Scientist: The site on this target, 2-amino-4-hydroxy-6-hydroxymethyldihydropteridine pyrophosphokinase from Euryhalocaulis, mixes arginine and lysine with hydrophobic side chains and stretches of loop. How does a small protein accommodate charge and nonpolar surface so close together?

The target's sequence is MIIIALGGNRPFQGRPPEITLLKAIRALPEKGDVAVVARSGLWRSPAWPDPADPPYANAAARIETSLAPEALMTRLLEVEKAFGRDRAGEARWSSRTLDLDLIDYDGRTATGEHLTLPHPRAHKRAFVLAPVLDIAPEWSHPAHGRARSVLESLPGEARVGLSRLRLSPSQTHKRS

The starting minibinder, 67 residues long, is RNYAELEGKLSKEEFKEVLREIARKHGISEEEFEAFIRWVDELDKQSEPPLTFSEYDELFLVRFGLQ

Colleague: The structures and binding effects here all come from computer modelling, and none is measured. Each variant is compared with the reference, the best design up to that point.

Scientist: What does H26Q do, in the binder's second helix?

Colleague: Predicted binding is about the same. Neither histidine nor glutamine makes steady contact with the target, so there is little for the swap to disturb. His26 stays.

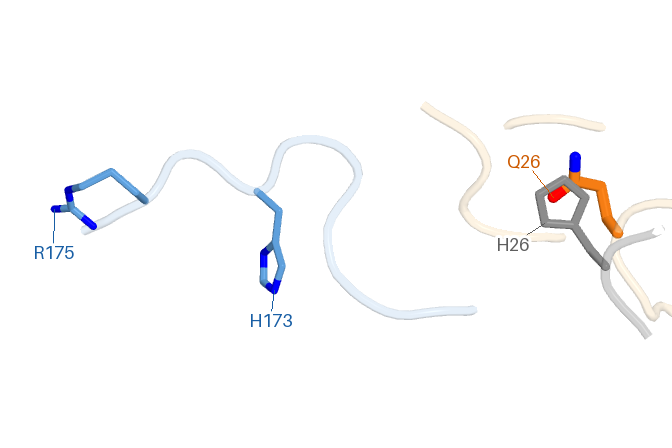
H26Q near target His173 and Arg175, with the old side chain in gray, the new one in orange and target residues in blue. The close-ups each come from a single predicted structure, whose polar contacts are dashed; the text counts only contacts that most of the models share.

Scientist: And L51R, in the loop before helix 4?

Colleague: That is a poorer predicted binder. Leu51 rests against the target's Arg15 and Ile19, whereas the arginine variant has no reliable placement. Putting a positive charge beside another arginine and a hydrophobic side chain is plausibly the trouble, so leucine remains.

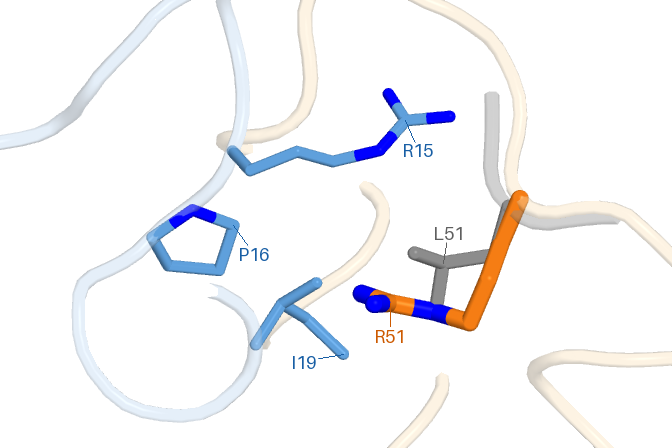
L51R laid onto the earlier design's pose, with target Arg15, Pro16 and Ile19.

Scientist: What about I28V, in the loop after helix 2?

Colleague: The modelled interaction is essentially unchanged. Valine is one carbon smaller, and neither residue consistently reaches the target in this pose. The reference keeps Ile28.

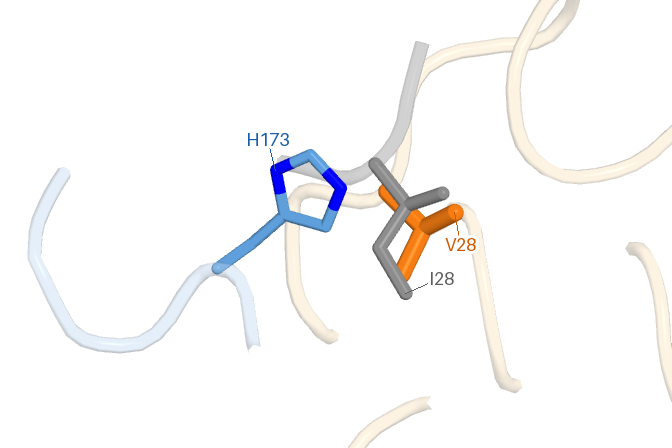
I28V, shown with target His173.

Scientist: How does L59H fare, in helix 4?

Colleague: The modelled interaction gets weaker, and the mutation is dropped. Leu59 lies against the hydrophobic Ile19 and Leu22 of a target helix. With histidine, the binder's position becomes uncertain, probably because a polar ring suits that patch poorly.

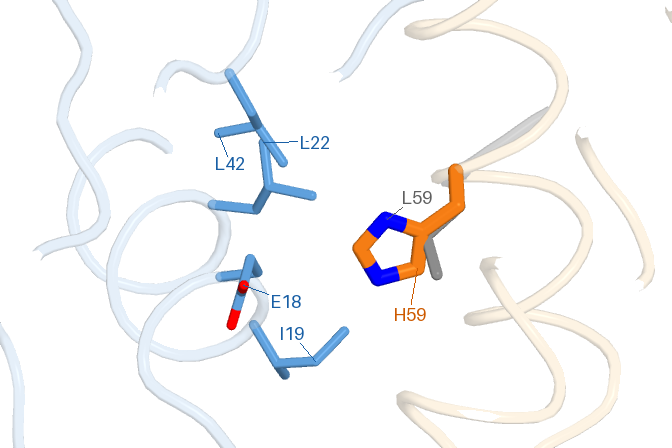
L59H superimposed on the earlier pose, with target Glu18, Ile19, Leu22 and Leu42.

Scientist: What comes of E55K, a turn earlier in that helix?

Colleague: A predicted loss. Glu55 lies along the target's Arg15 and forms salt bridges with it and Lys23. The lysine variant has no dependable pose, and reversing the charge presumably turns attraction into repulsion. Glutamate stays.

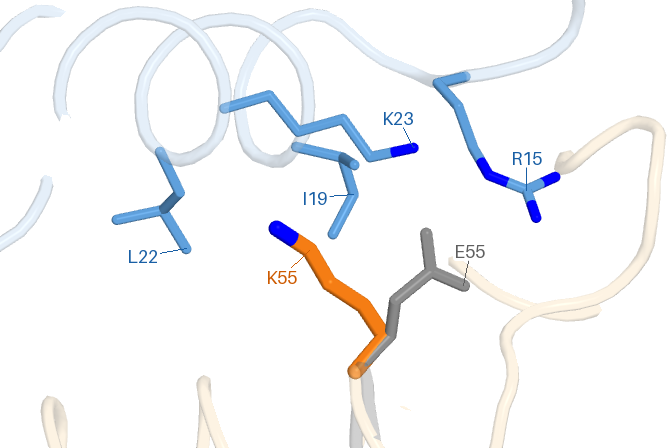
E55K placed on the earlier pose, with target Arg15, Ile19, Leu22 and Lys23.

Scientist: And S54D, next door?

Colleague: It is a better predicted binder and becomes the reference. Neither serine nor aspartate touches the target steadily, so contacts don't explain it. Extra negative charge might suit this basic site from a distance, but that is conjecture.

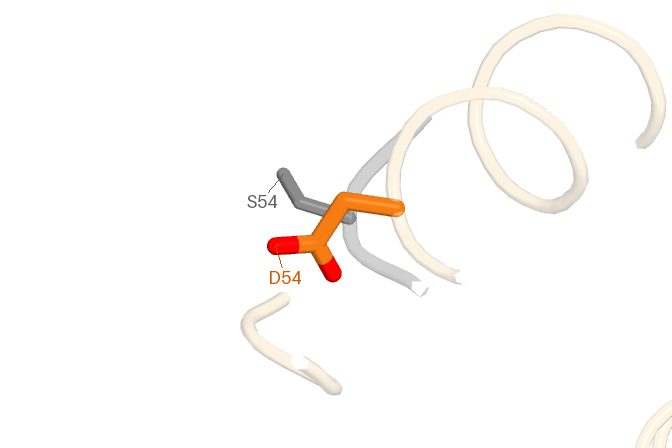
S54D, with no target residue close enough to be drawn.

Scientist: What does L66F do, near the binder's C-terminus?

Colleague: It makes little predicted difference. Leu66 only grazes the target's Arg39, and the larger phenylalanine finds no lasting contact. Leucine is retained.

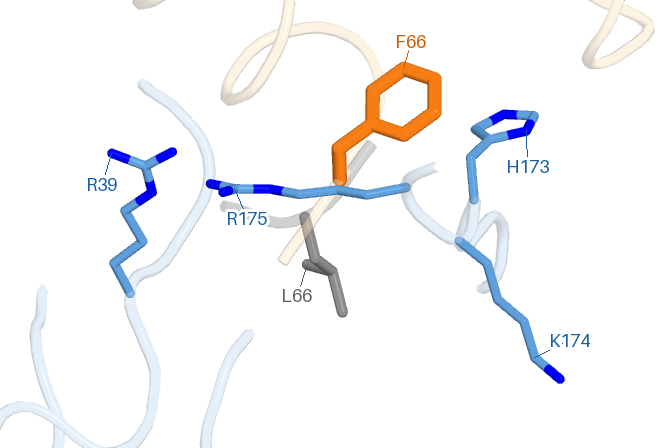
L66F with target Arg39, His173, Lys174 and Arg175.

Scientist: How does L59H behave with Asp54 in place?

Colleague: Here the modelled interaction gets much weaker. Leucine's packing against target Ile19 and Leu22 again gives way to an uncertain pose. The same direction in both backgrounds supports a need for a nonpolar side chain, and Leu59 stays.

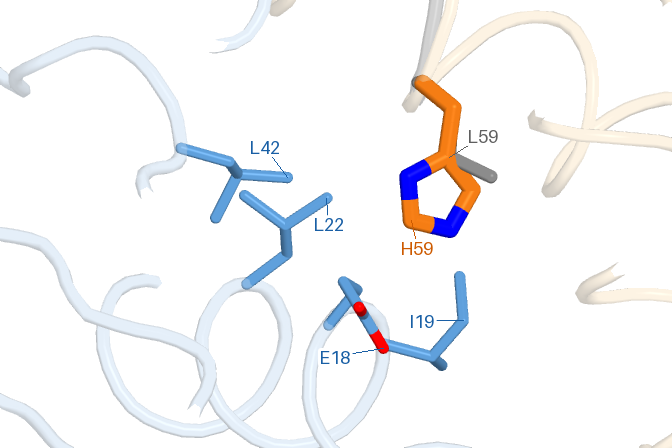
L59H overlaid on the preceding design's pose, with target Glu18, Ile19, Leu22 and Leu42.

Scientist: What happens with E55L?

Colleague: It is a poorer predicted binder. In this reference, Glu55 lies against target Arg15 and Ile19 while pairing its charge with Arg15 and Lys23. Leucine could supply nonpolar contact but no salt bridge, and the variant has no convincing placement. Since both lysine and leucine lose, the negative charge itself seems to matter. Glu55 is kept.

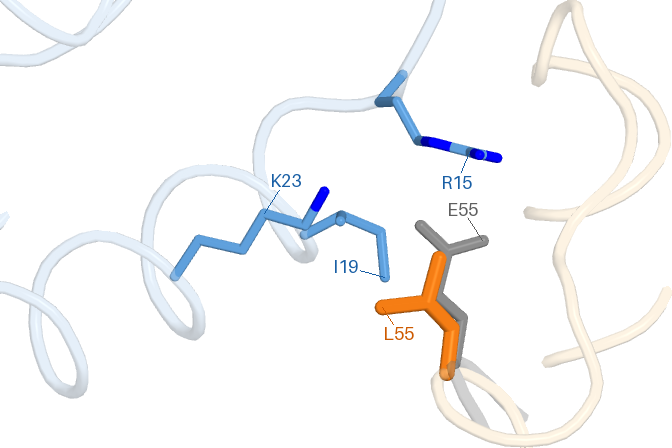
E55L with target Arg15, Ile19 and Lys23.

Scientist: And S47K, in the loop after helix 3?

Colleague: A large predicted loss, so it is discarded. Ser47 just brushes the target's Gly14, Arg15 and Pro16, and with lysine the pose is unresolved. A long, positive side chain may crowd that loop or repel its arginine.

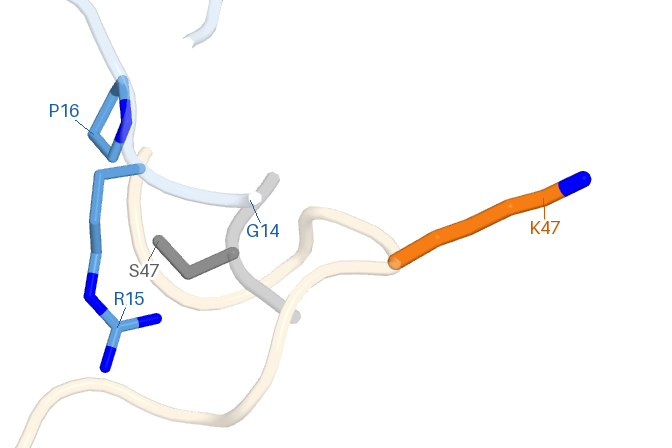
S47K laid onto the earlier pose, with target Gly14, Arg15 and Pro16.

Scientist: Where does V62A lead, in helix 4?

Colleague: To roughly the same predicted binding. Val62 nestles against target Leu22, Arg39, Gly41 and Leu42, while alanine only skims Arg39. The pose shifts: binder Trp39 leaves target Leu165, Glu55 leaves target Ile19, and Glu58 loses its salt bridge to target Arg39, while Leu51 gains contact with target Arg15. The contacts don't explain why so much rearrangement matters so little. The reference keeps valine.

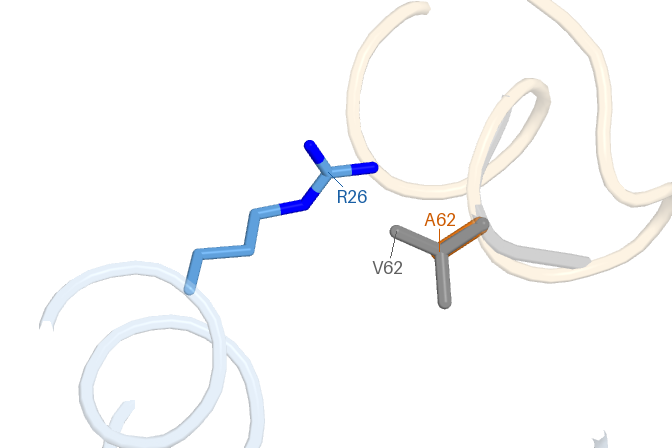
V62A with target Arg26, the old binder laid onto the new pose.

Scientist: What about L43Q, in helix 3?

Colleague: The modelled interaction weakens. Leu43 sits against the target's Pro16 and Glu18, and the glutamine variant cannot be placed reliably. A polar amide is probably a worse partner for the proline ring and the carbons of the glutamate side chain. Leucine stays.

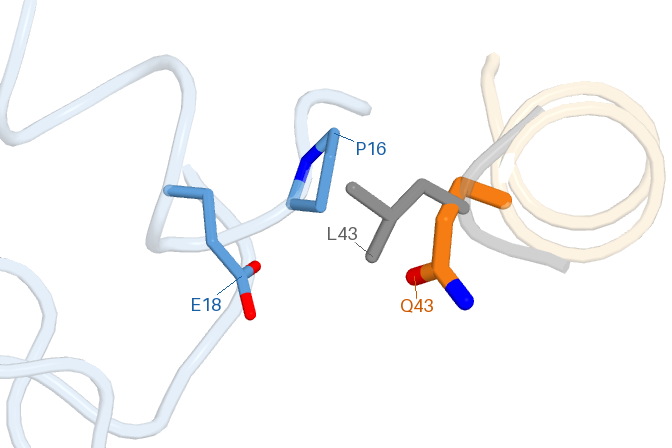
L43Q with target Pro16 and Glu18.

Scientist: What is the effect of S47A?

Colleague: A predicted gain, and this variant becomes the reference. Like serine, alanine only lightly touches target Gly14, Arg15 and Pro16, but the backbone of binder Pro50 now accepts a hydrogen bond from Arg15. Taken with the lysine result, this suggests that a small, uncharged side chain lets the loops settle together.

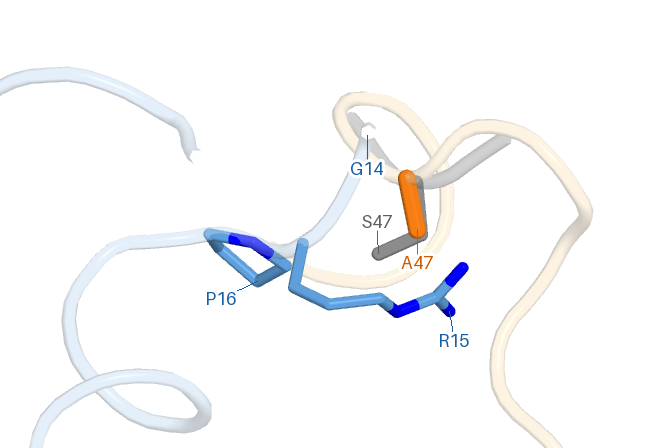
S47A with target Gly14, Arg15 and Pro16.

Scientist: How does L51M turn out?

Colleague: It is a poorer predicted binder. Leu51 now contacts target Pro16 and Ile19, whereas methionine keeps only Ile19. Binder Val62 also loses target Leu42, although Glu55 gains packing against target Arg15. As both arginine and methionine lose, leucine's compact, branched shape may count as well as its hydrophobicity. It remains in place.

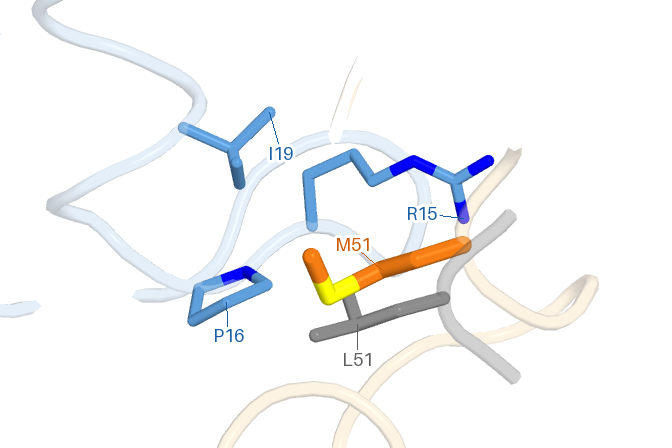
L51M with target Arg15, Pro16 and Ile19.

Scientist: And E48N, in the same loop?

Colleague: Predicted binding holds about level. Glutamate and asparagine both make a main-chain hydrogen bond to the backbone of target Gly14, which likely explains why the side chain can change. Glu48 is retained.

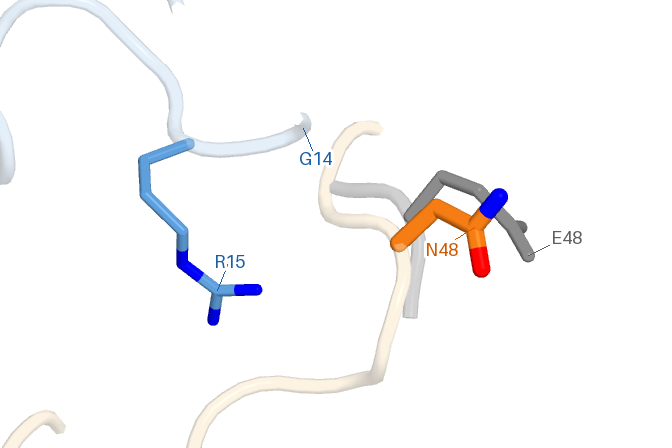
E48N with target Gly14 and Arg15.

Scientist: What does R63T do, late in helix 4?

Colleague: The modelled interaction gets stronger, and Thr63 is carried forward. Both the old arginine and the new threonine lie against target Arg166, so the contact partner is unchanged. In the starting design those arginines bring like charges close together, and threonine may keep the contact while relieving repulsion.

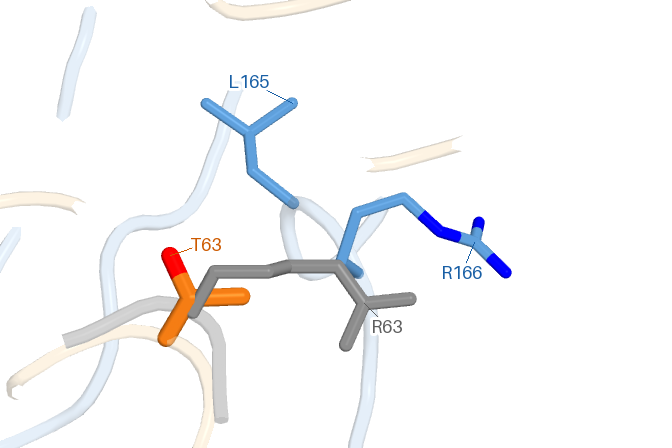
R63T with target Leu165 and Arg166.

Scientist: What about F64M, beside it?

Colleague: That gives a predicted gain and a new reference. Phe64 has no steady contact, but Met64 reaches target Leu167. Binder Ile28 now meets Leu167 too, His26 forms a backbone hydrogen bond with the backbone of target Ser170, and Glu32 hydrogen-bonds to the backbone of target Ser168. Exchanging a rigid ring for a flexible chain may make room for this target loop to lie against the binder.

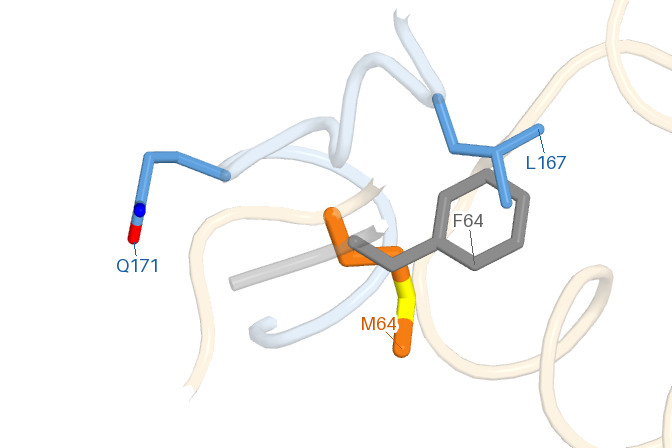
F64M with target Leu167 and Gln171.

Scientist: And F36Q, in helix 3?

Colleague: It is a far poorer predicted binder. Phe36 presses against target Leu165 and Leu167, while glutamine contacts Arg166 instead. The binder's newly gained contacts through His26, Ile28 and Glu32 all disappear. The aromatic ring appears to anchor the target loop by its leucines, so Phe36 stays.

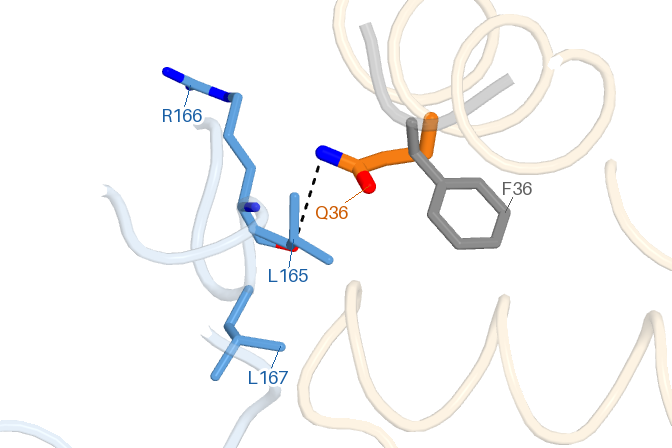
F36Q with target Leu165, Arg166 and Leu167.

Scientist: Which design comes out best overall?

Colleague: The one combining S54D, S47A, R63T and F64M. It is a far better predicted binder than the start, and its interface is modelled with confidence.

Its sequence is RNYAELEGKLSKEEFKEVLREIARKHGISEEEFEAFIRWVDELDKQAEPPLTFDEYDELFLVTMGLQ

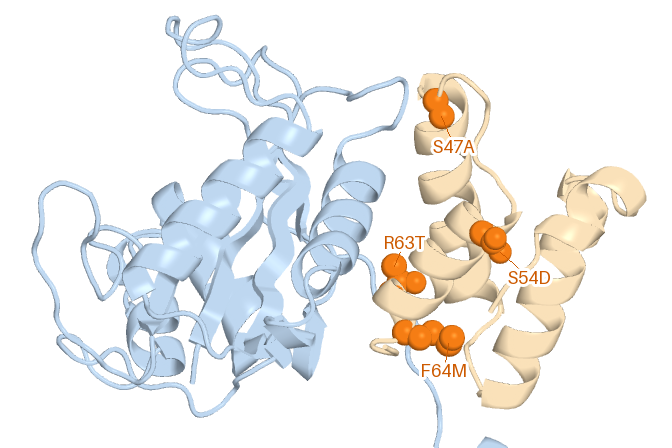
The whole final complex, with the target in pale blue, the binder in pale orange and the side chains that differ from the start as orange spheres.

Scientist: So what does this target want from a binder?

Colleague: The predictions favor hydrophobic side chains on its nonpolar patches: binder Leu43 and Leu51 around target Pro16, Leu51 and Leu59 on target Ile19, with Leu59 also reaching Leu22, and Phe36 on target Leu165 and Leu167. Flexible Met64 joins Phe36 at Leu167. Binder Trp39 also covers Leu165, though no variant tests it.

For the target's positive charges, they favor acidic partners, most clearly binder Glu55 with Arg15 and Lys23. Binder Glu58 pairs with target Arg26 and Arg39 but is likewise untested, and Asp54 is favored without a steady contact. Small, neutral residues suit the binder where it approaches the target's loops: Ala47 near Arg15, and Thr63, which in the final model packs against Leu167 and hydrogen-bonds to its backbone. Binder positions 48, 62 and 66 tolerate the substitutions tried, as do 26 and 28, though only tested before they engage the target.

The predictions argue against positive charge at binder positions 47, 51, 55 and 63, against losing the acid at 55, against polar replacements at 36, 43 and 59, and against assuming that any hydrophobic residue can stand in for Leu51.